How does a small protein hold on to a surface that is partly oily and partly polar? The site here, on a response regulator receiver from Burkholderiaceae, sets helices bearing methionine, isoleucine and leucine beside loops bearing threonines and charged residues. A binder has to cover the greasy part while accommodating neighbours that are comfortable in water. All structures and binding effects described here are model predictions, not experimental findings.

The target sequence is: MTPGVKLHRMLIADTTPMIAQGLKLLLNDGSLPVLVGISSCRIELMDRLQHSKTDLLILDPAFVQRDLDLGNMDSIASLSHRFPRLSILLHTTVTDPQLLEKMSKLDRFSIASKADELQDVVQIVRRLLKGETDIMSPKTERMICQARSLRRLLPELYAF

The starting design, a 64-residue minibinder, is: SKELRAKADEFKTAADDFRQTSEELIARAERNGATKESIAKAKKQIEILLNLLQKILDQVIALQ

The binder's second helix makes most of the contact. Its Ile48 and Leu49 lie against the target's loops around Thr93 and Lys114, while its Leu52, Leu53 and Ile56 cover a hydrophobic patch that includes the target's Met18, Ile19 and Leu118. Binder Lys55 forms a salt bridge with target Glu117. From the first helix, Phe11, Ala14 and Phe18 gather around the target's Met18. Each candidate alters the working design, meaning the best binder so far, and is compared with it.

The first candidate combines Lys55→Tyr and Leu63→Ala, and this form is predicted to grip the target far less tightly. Lys55 pairs with the target's Glu117 and rests on its Leu118, whereas Leu63 only grazes the target's Leu26 and Asp29. The variant has no reliable modelled position on the target. Losing the salt bridge is a plausible cause, but the two substitutions cannot be separated, and neither is kept.

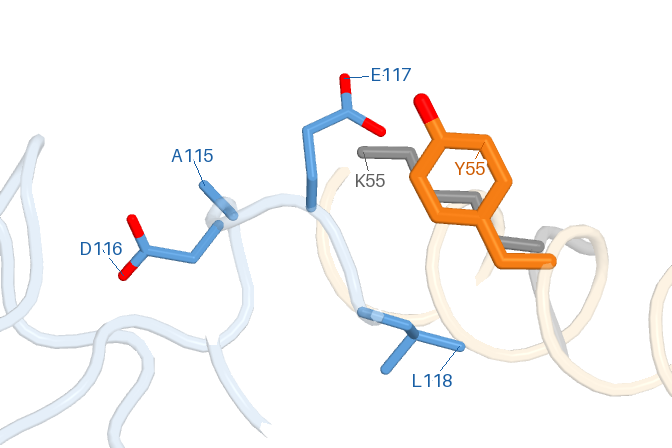
Lys55→Tyr near the target's Glu117 and Leu118, with the old side chain in gray, the new one in orange and target residues in blue. Throughout, dashed lines are the polar contacts of just the one model drawn; a bond that most other predictions lack is treated as absent in the text.

For the variant with Leu52→Gln and Lys55→Glu, the predicted affinity declines sharply. Leu52 normally nestles among the target's Ile19, Lys114 and Leu118. Glutamine brings a polar amide into that greasy space, and glutamate at 55 would face the like charge of the target's Glu117. Either could explain why no convincing complex emerges. The starting design stays.

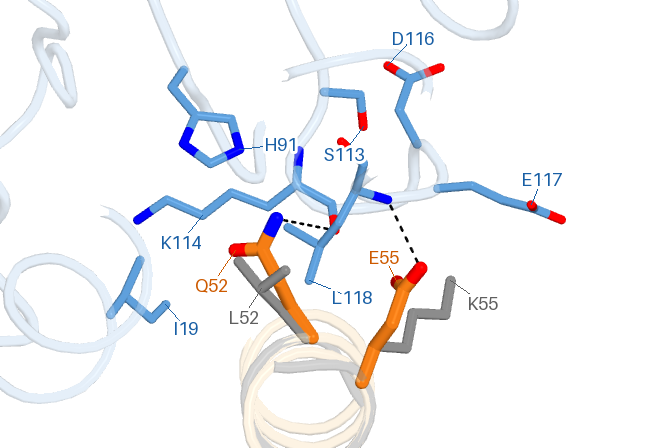
Leu52→Gln and Lys55→Glu, with target residues including Ile19, Lys114, Glu117 and Leu118.

According to the structural model, Gln45→Glu increases binding. The glutamine on the second helix hardly reaches the target's Thr93, but glutamate settles against it and makes a hydrogen bond, as suits a carboxylate beside a hydroxyl group. Binder Lys44 also gains a hydrogen bond to target Thr95, and binder Phe11 picks up target Gln21 and Leu25, so the benefit may be spread across the interface. This becomes the working design.

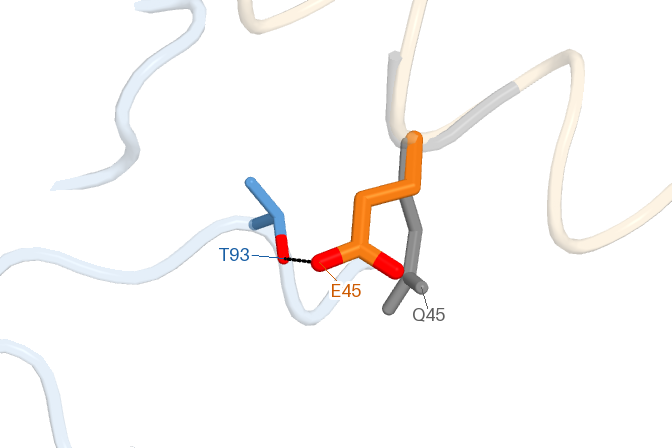
Gln45→Glu beside the target's Thr93.

The Ala27→Lys form is expected to grip about as tightly. Position 27, on the first helix, makes no lasting contact with the target as either residue. The contacts between binder Glu45 and target Thr93 disappear here at no evident cost, a warning against resting too much on one modelled hydrogen bond. Ala27 is retained.

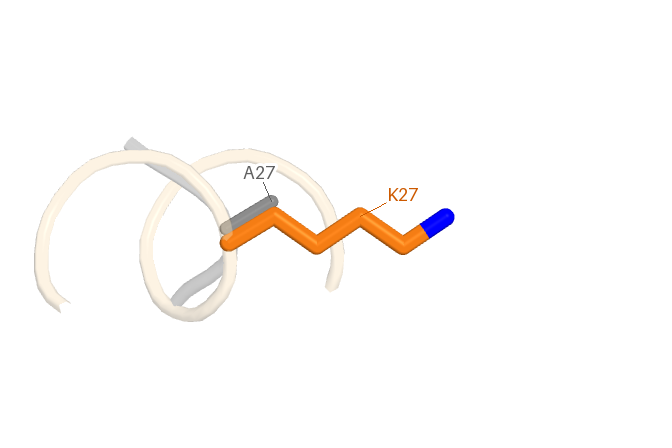
Ala27→Lys, with no target residue close enough to be drawn.

For the Ile48→Asp variant, the computed affinity falls steeply. Isoleucine lies against the target's Lys114 and Ala115, and with aspartate the model cannot place the binder with confidence. A nearby lysine might seem to invite an acid, but much of a lysine side chain is hydrocarbon. A short, charged group probably covers this surface poorly, and Ile48 stays.

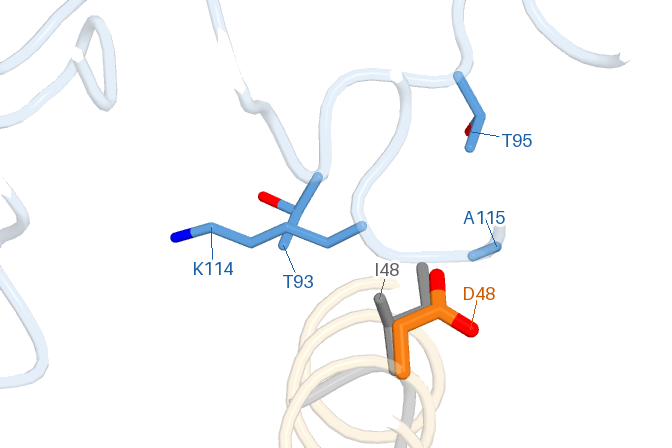
Ile48→Asp among the target's Thr93, Thr95, Lys114 and Ala115.

In the model, Leu52→Tyr decreases binding. Tyrosine keeps leucine's contacts with the target's Ile19, Lys114 and Leu118 and adds a hydrogen bond to its His91. Meanwhile, binder Lys55 trades its salt bridge for a hydrogen bond to the backbone of target Asp116, and binder Phe11 loses target Gln21 and Leu25. Fitting in the ring and its hydroxyl seems to cost more than the new bonds repay, so leucine remains.

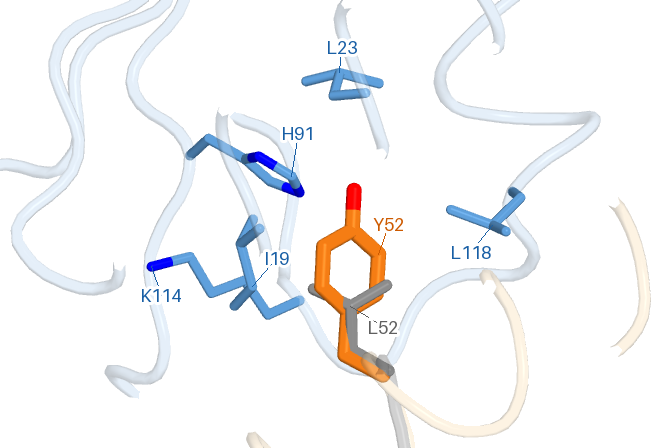
Leu52→Tyr with the target's Ile19, His91, Lys114 and Leu118.

The form carrying Leu49→Lys and Gln59→Ala is predicted to grip more tightly. Leu49 touches the target's Thr93 and Lys114; lysine keeps Thr93, reaches Ile19 and hydrogen bonds to Thr16. Its long carbon chain and polar tip look well matched to this mixed surface. At 59, alanine still meets the target's Leu26, as glutamine does. The credit cannot be divided, and both substitutions join Glu45 in the working design.

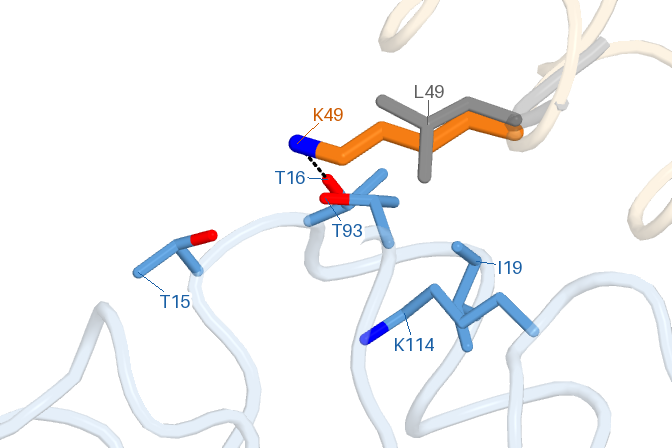
Leu49→Lys near the target's Thr16, Ile19, Thr93 and Lys114.

For the Leu53→Gln variant, the predicted affinity improves greatly. Both side chains lie against the target's Met18 and Ile19. Elsewhere, binder Lys7, Phe11 and Ile56 gain contacts with target Leu25, Gln21 and Met18 respectively, while Lys49 loses its hydrogen bond and Leu52 and Lys55 slip off target Leu118. The binder may be seating itself a little differently, though the contacts do not explain so large a gain. Gln53 is carried forward.

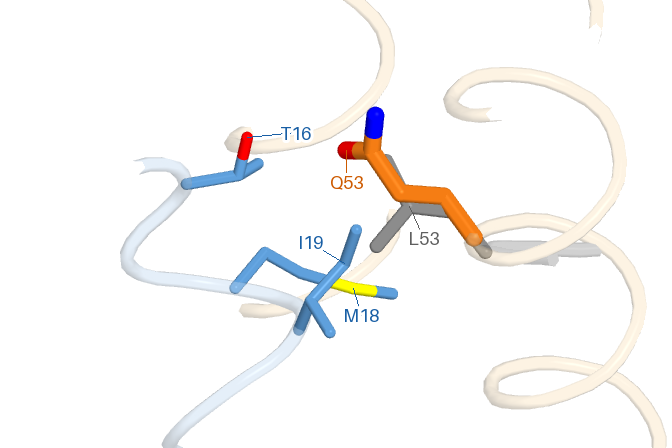
Leu53→Gln beside the target's Thr16, Met18 and Ile19.

According to the structural model, Ile48→Phe together with Lys49→Leu greatly decreases binding. Phenylalanine keeps the target's Thr93 and reaches Thr95, but gives up isoleucine's hold on Lys114 and Ala115. Leucine at 49 exchanges the target's Ile19 for Lys114. More hydrophobic bulk is apparently not enough along these loops, although this candidate alone cannot show which change matters. Both are set aside.

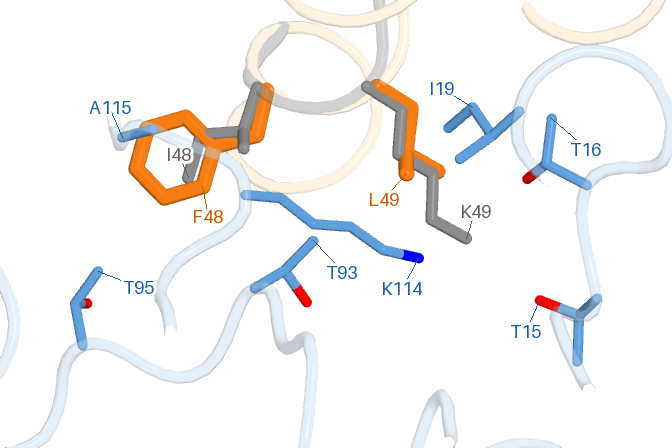
Ile48→Phe and Lys49→Leu, with target residues including Ile19, Thr93, Thr95, Lys114 and Ala115.

The Leu52→Ile form is predicted to hold the target about as tightly. Isoleucine preserves the contacts with the target's Ile19 and Lys114 and regains Leu118, while binder Lys49 loses touch with target Ile19. The site seems to accept a differently branched hydrocarbon of the same size. With no clear gain, Leu52 stays.

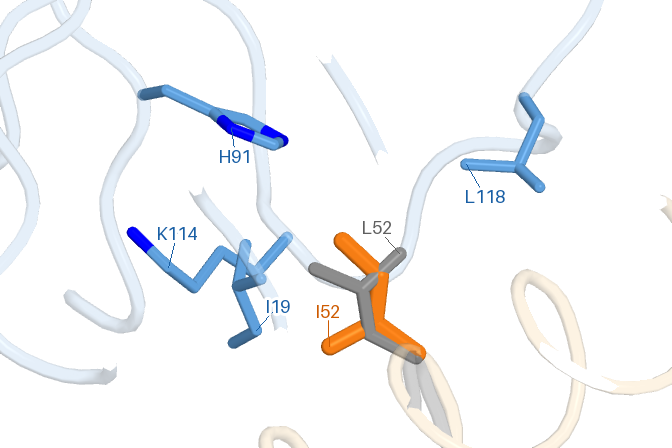
Leu52→Ile among the target's Ile19, His91, Lys114 and Leu118.

For the Lys44→Asn variant, the computed affinity holds roughly steady. In the current working design Lys44 has no persistent partner on the target, and asparagine only brushes the target's Thr95. This edge of the second helix appears to contribute little with either residue, and the lysine is kept.

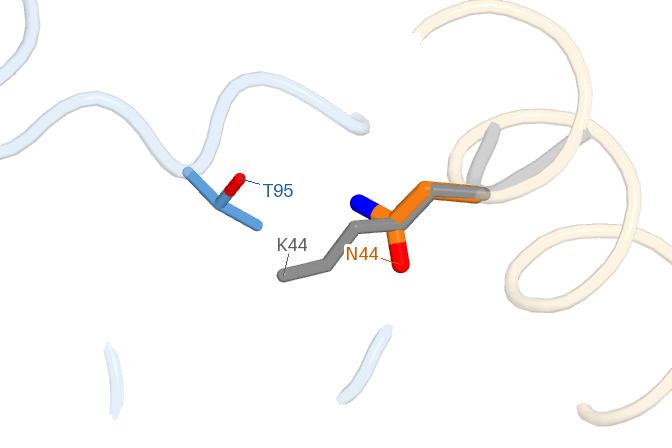
Lys44→Asn near the target's Thr95.

The model has Ala59→Gly decreasing binding severely, with no dependable placement for the binder. Alanine's methyl group rests on the target's Leu26. Glycine removes that contact and also makes the backbone more flexible, which tends to destabilize a helix. Either effect could contribute, since glutamine and alanine both touch Leu26 and both suit helices. Ala59 remains.

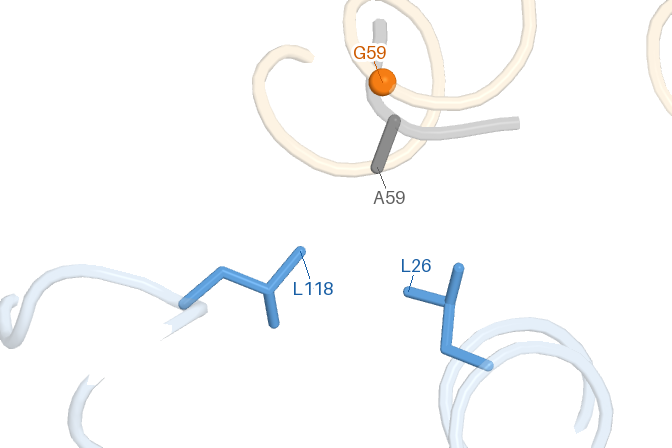
Ala59→Gly, with the variant laid onto the earlier design's pose, near the target's Leu26 and Leu118.

With Lys49→Met and Leu63→Arg, the binder is expected to grip less tightly. Methionine keeps lysine's contacts with the target's Ile19 and Thr93 and adds Thr16 and Lys114. Arginine, replacing a leucine that scarcely meets the target, lies on its Leu26 and hydrogen bonds to the backbone of its Leu25. Binder Phe18 loses target Thr16, but the contacts otherwise look richer and offer no clear reason for the decline. Neither substitution is adopted.

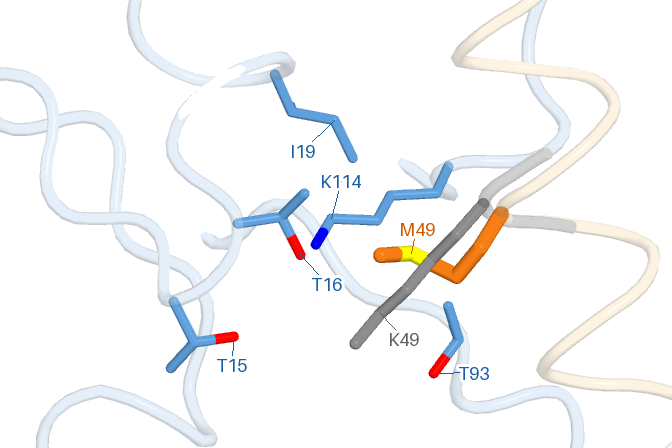
Lys49→Met with the target's Thr16, Ile19, Thr93 and Lys114.

For the Leu52→Glu variant, the predicted affinity drops sharply. Leucine's contacts with the target's Ile19 and Lys114 give way to a complex the model cannot settle. Burying a carboxylate means stripping away its water, and the target's nearby lysine apparently does not compensate. The working design is unchanged.

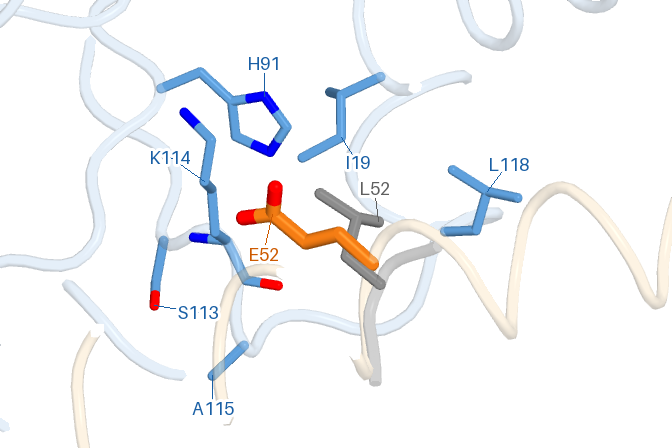
Leu52→Glu, with the variant laid onto the earlier design's pose, near the target's Ile19, His91, Lys114 and Leu118.

According to the structural model, Gln53→Asn greatly decreases binding. Asparagine has the same amide on a chain one carbon shorter, and it keeps the target's Met18 but no longer reaches Ile19. Binder Lys49 recovers its hydrogen bond to target Thr16 without rescuing the result. Reach probably matters here, along with asparagine's poorer fit to a helix. Gln53 stays.

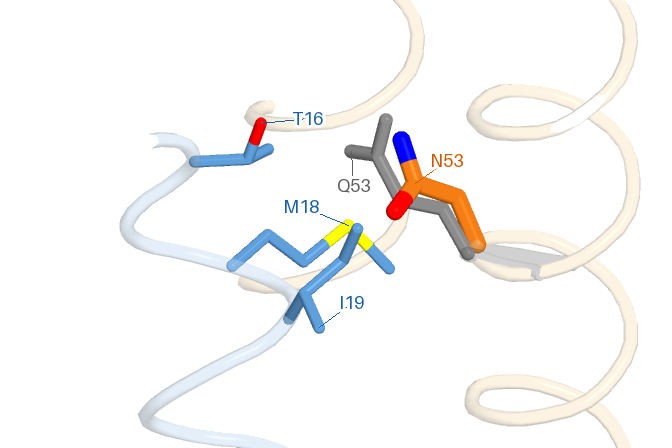
Gln53→Asn beside the target's Thr16, Met18 and Ile19.

The form with Ile48→Phe alone is predicted to grip about as tightly. The ring retains the target's Thr93 and Ala115 and swaps Lys114 for Thr95, while binder Lys49 takes up contact with that target lysine. Since phenylalanine is tolerated by itself, the earlier large loss points to Lys49→Leu, at least when Phe48 is its neighbour. The working design keeps Ile48.

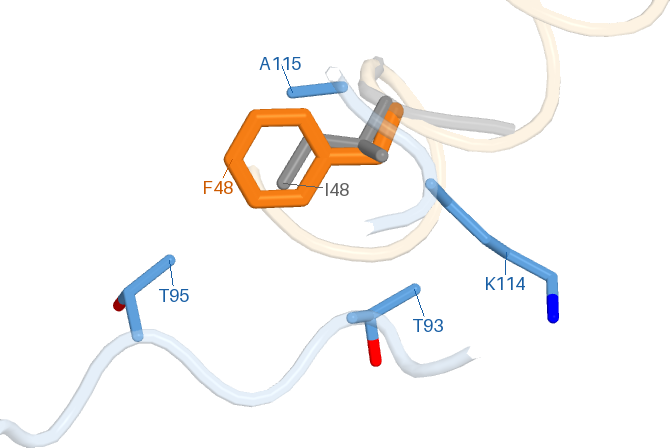
Ile48→Phe among the target's Thr93, Thr95, Lys114 and Ala115.

For the Ile56→Glu variant, the modelled affinity declines dramatically. Isoleucine sits in the middle of the hydrophobic patch, touching the target's Met18, Ile19, Gly22 and Leu118. Glutamate finds no stable contact, and the binder shifts to a different pose. Those target residues offer a charge nothing to pair with, which likely explains the move. Ile56 is retained.

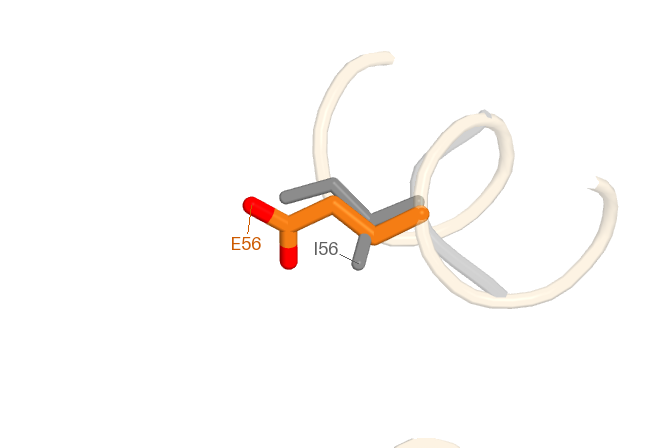
Ile56→Glu, with the old binder laid onto the new pose and no target residue close enough to be drawn.

In the model, Leu52→Phe with Gln53→Met leaves binding essentially unaffected. Phenylalanine adds the target's His91 and Leu118 to leucine's contacts, and methionine spans the target's Met18 and Ile19 as glutamine does, also reaching Thr16. This suggests that 52 can take a nonpolar ring and that 53 need not be an amide, although one change could be masking the other. Neither is carried forward.

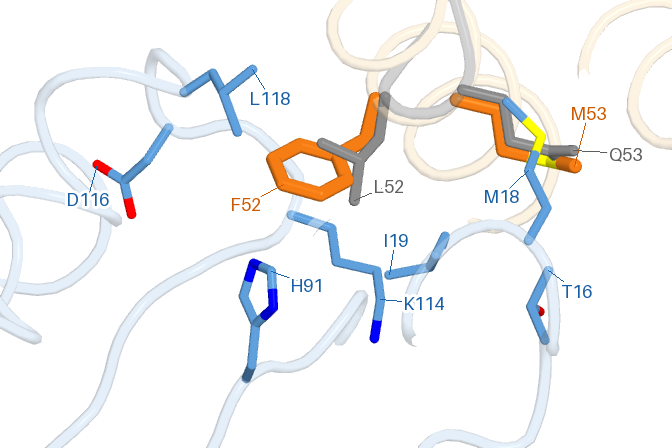
Leu52→Phe and Gln53→Met, with target residues including Thr16, Met18, Ile19, His91, Lys114 and Leu118.

The best design overall carries Gln45→Glu, Leu49→Lys, Leu53→Gln and Gln59→Ala. It is predicted to bind far better than the starting design, with a confidently modelled interface.

Its sequence is: SKELRAKADEFKTAADDFRQTSEELIARAERNGATKESIAKAKKEIEIKLNLQQKILDAVIALQ

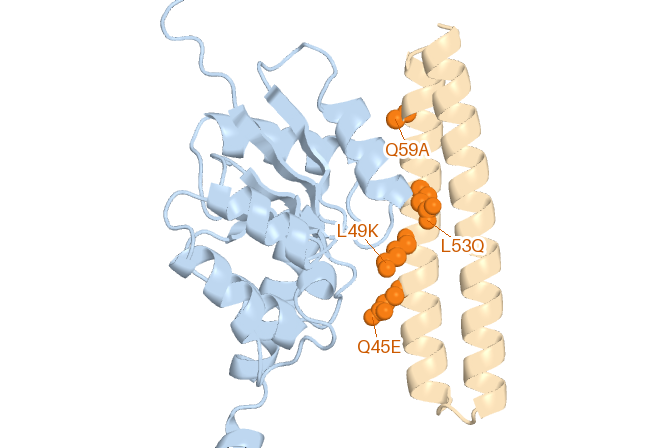
The whole final complex, with the target in pale blue, the binder in pale orange and the side chains that differ from the start as orange spheres.

For this target, the predictions favor a nonpolar stripe along the binder's second helix. Position 56 does well with isoleucine over the target's Met18, Ile19, Gly22 and Leu118. Position 52 takes leucine or isoleucine, and perhaps phenylalanine, against the target's Ile19 and Lys114, while position 48 takes isoleucine or phenylalanine beside the target's Thr93 and Ala115. The first helix completes the cover, with Phe11 and Ala14 on target Met18 and Leu4 and Lys7 on target Leu25, though these positions go untested.

Beside that stripe, the predictions favor long side chains with polar ends: Glu45 at the target's Thr93, Lys49 between its Ile19 and Thr93, and above all Gln53 across its Met18 and Ile19. Lys55 opposite target Glu117 looks worth keeping, although it is only ever changed alongside another residue. Alanine is enough at 59 to meet target Leu26.

The modelled results argue against acids at 48, 52 or 56, tyrosine at 52, the shorter asparagine at 53 and glycine at 59. They also caution against choosing a residue just because it adds contacts or a hydrogen bond, since several such candidates are predicted to bind no better, or worse.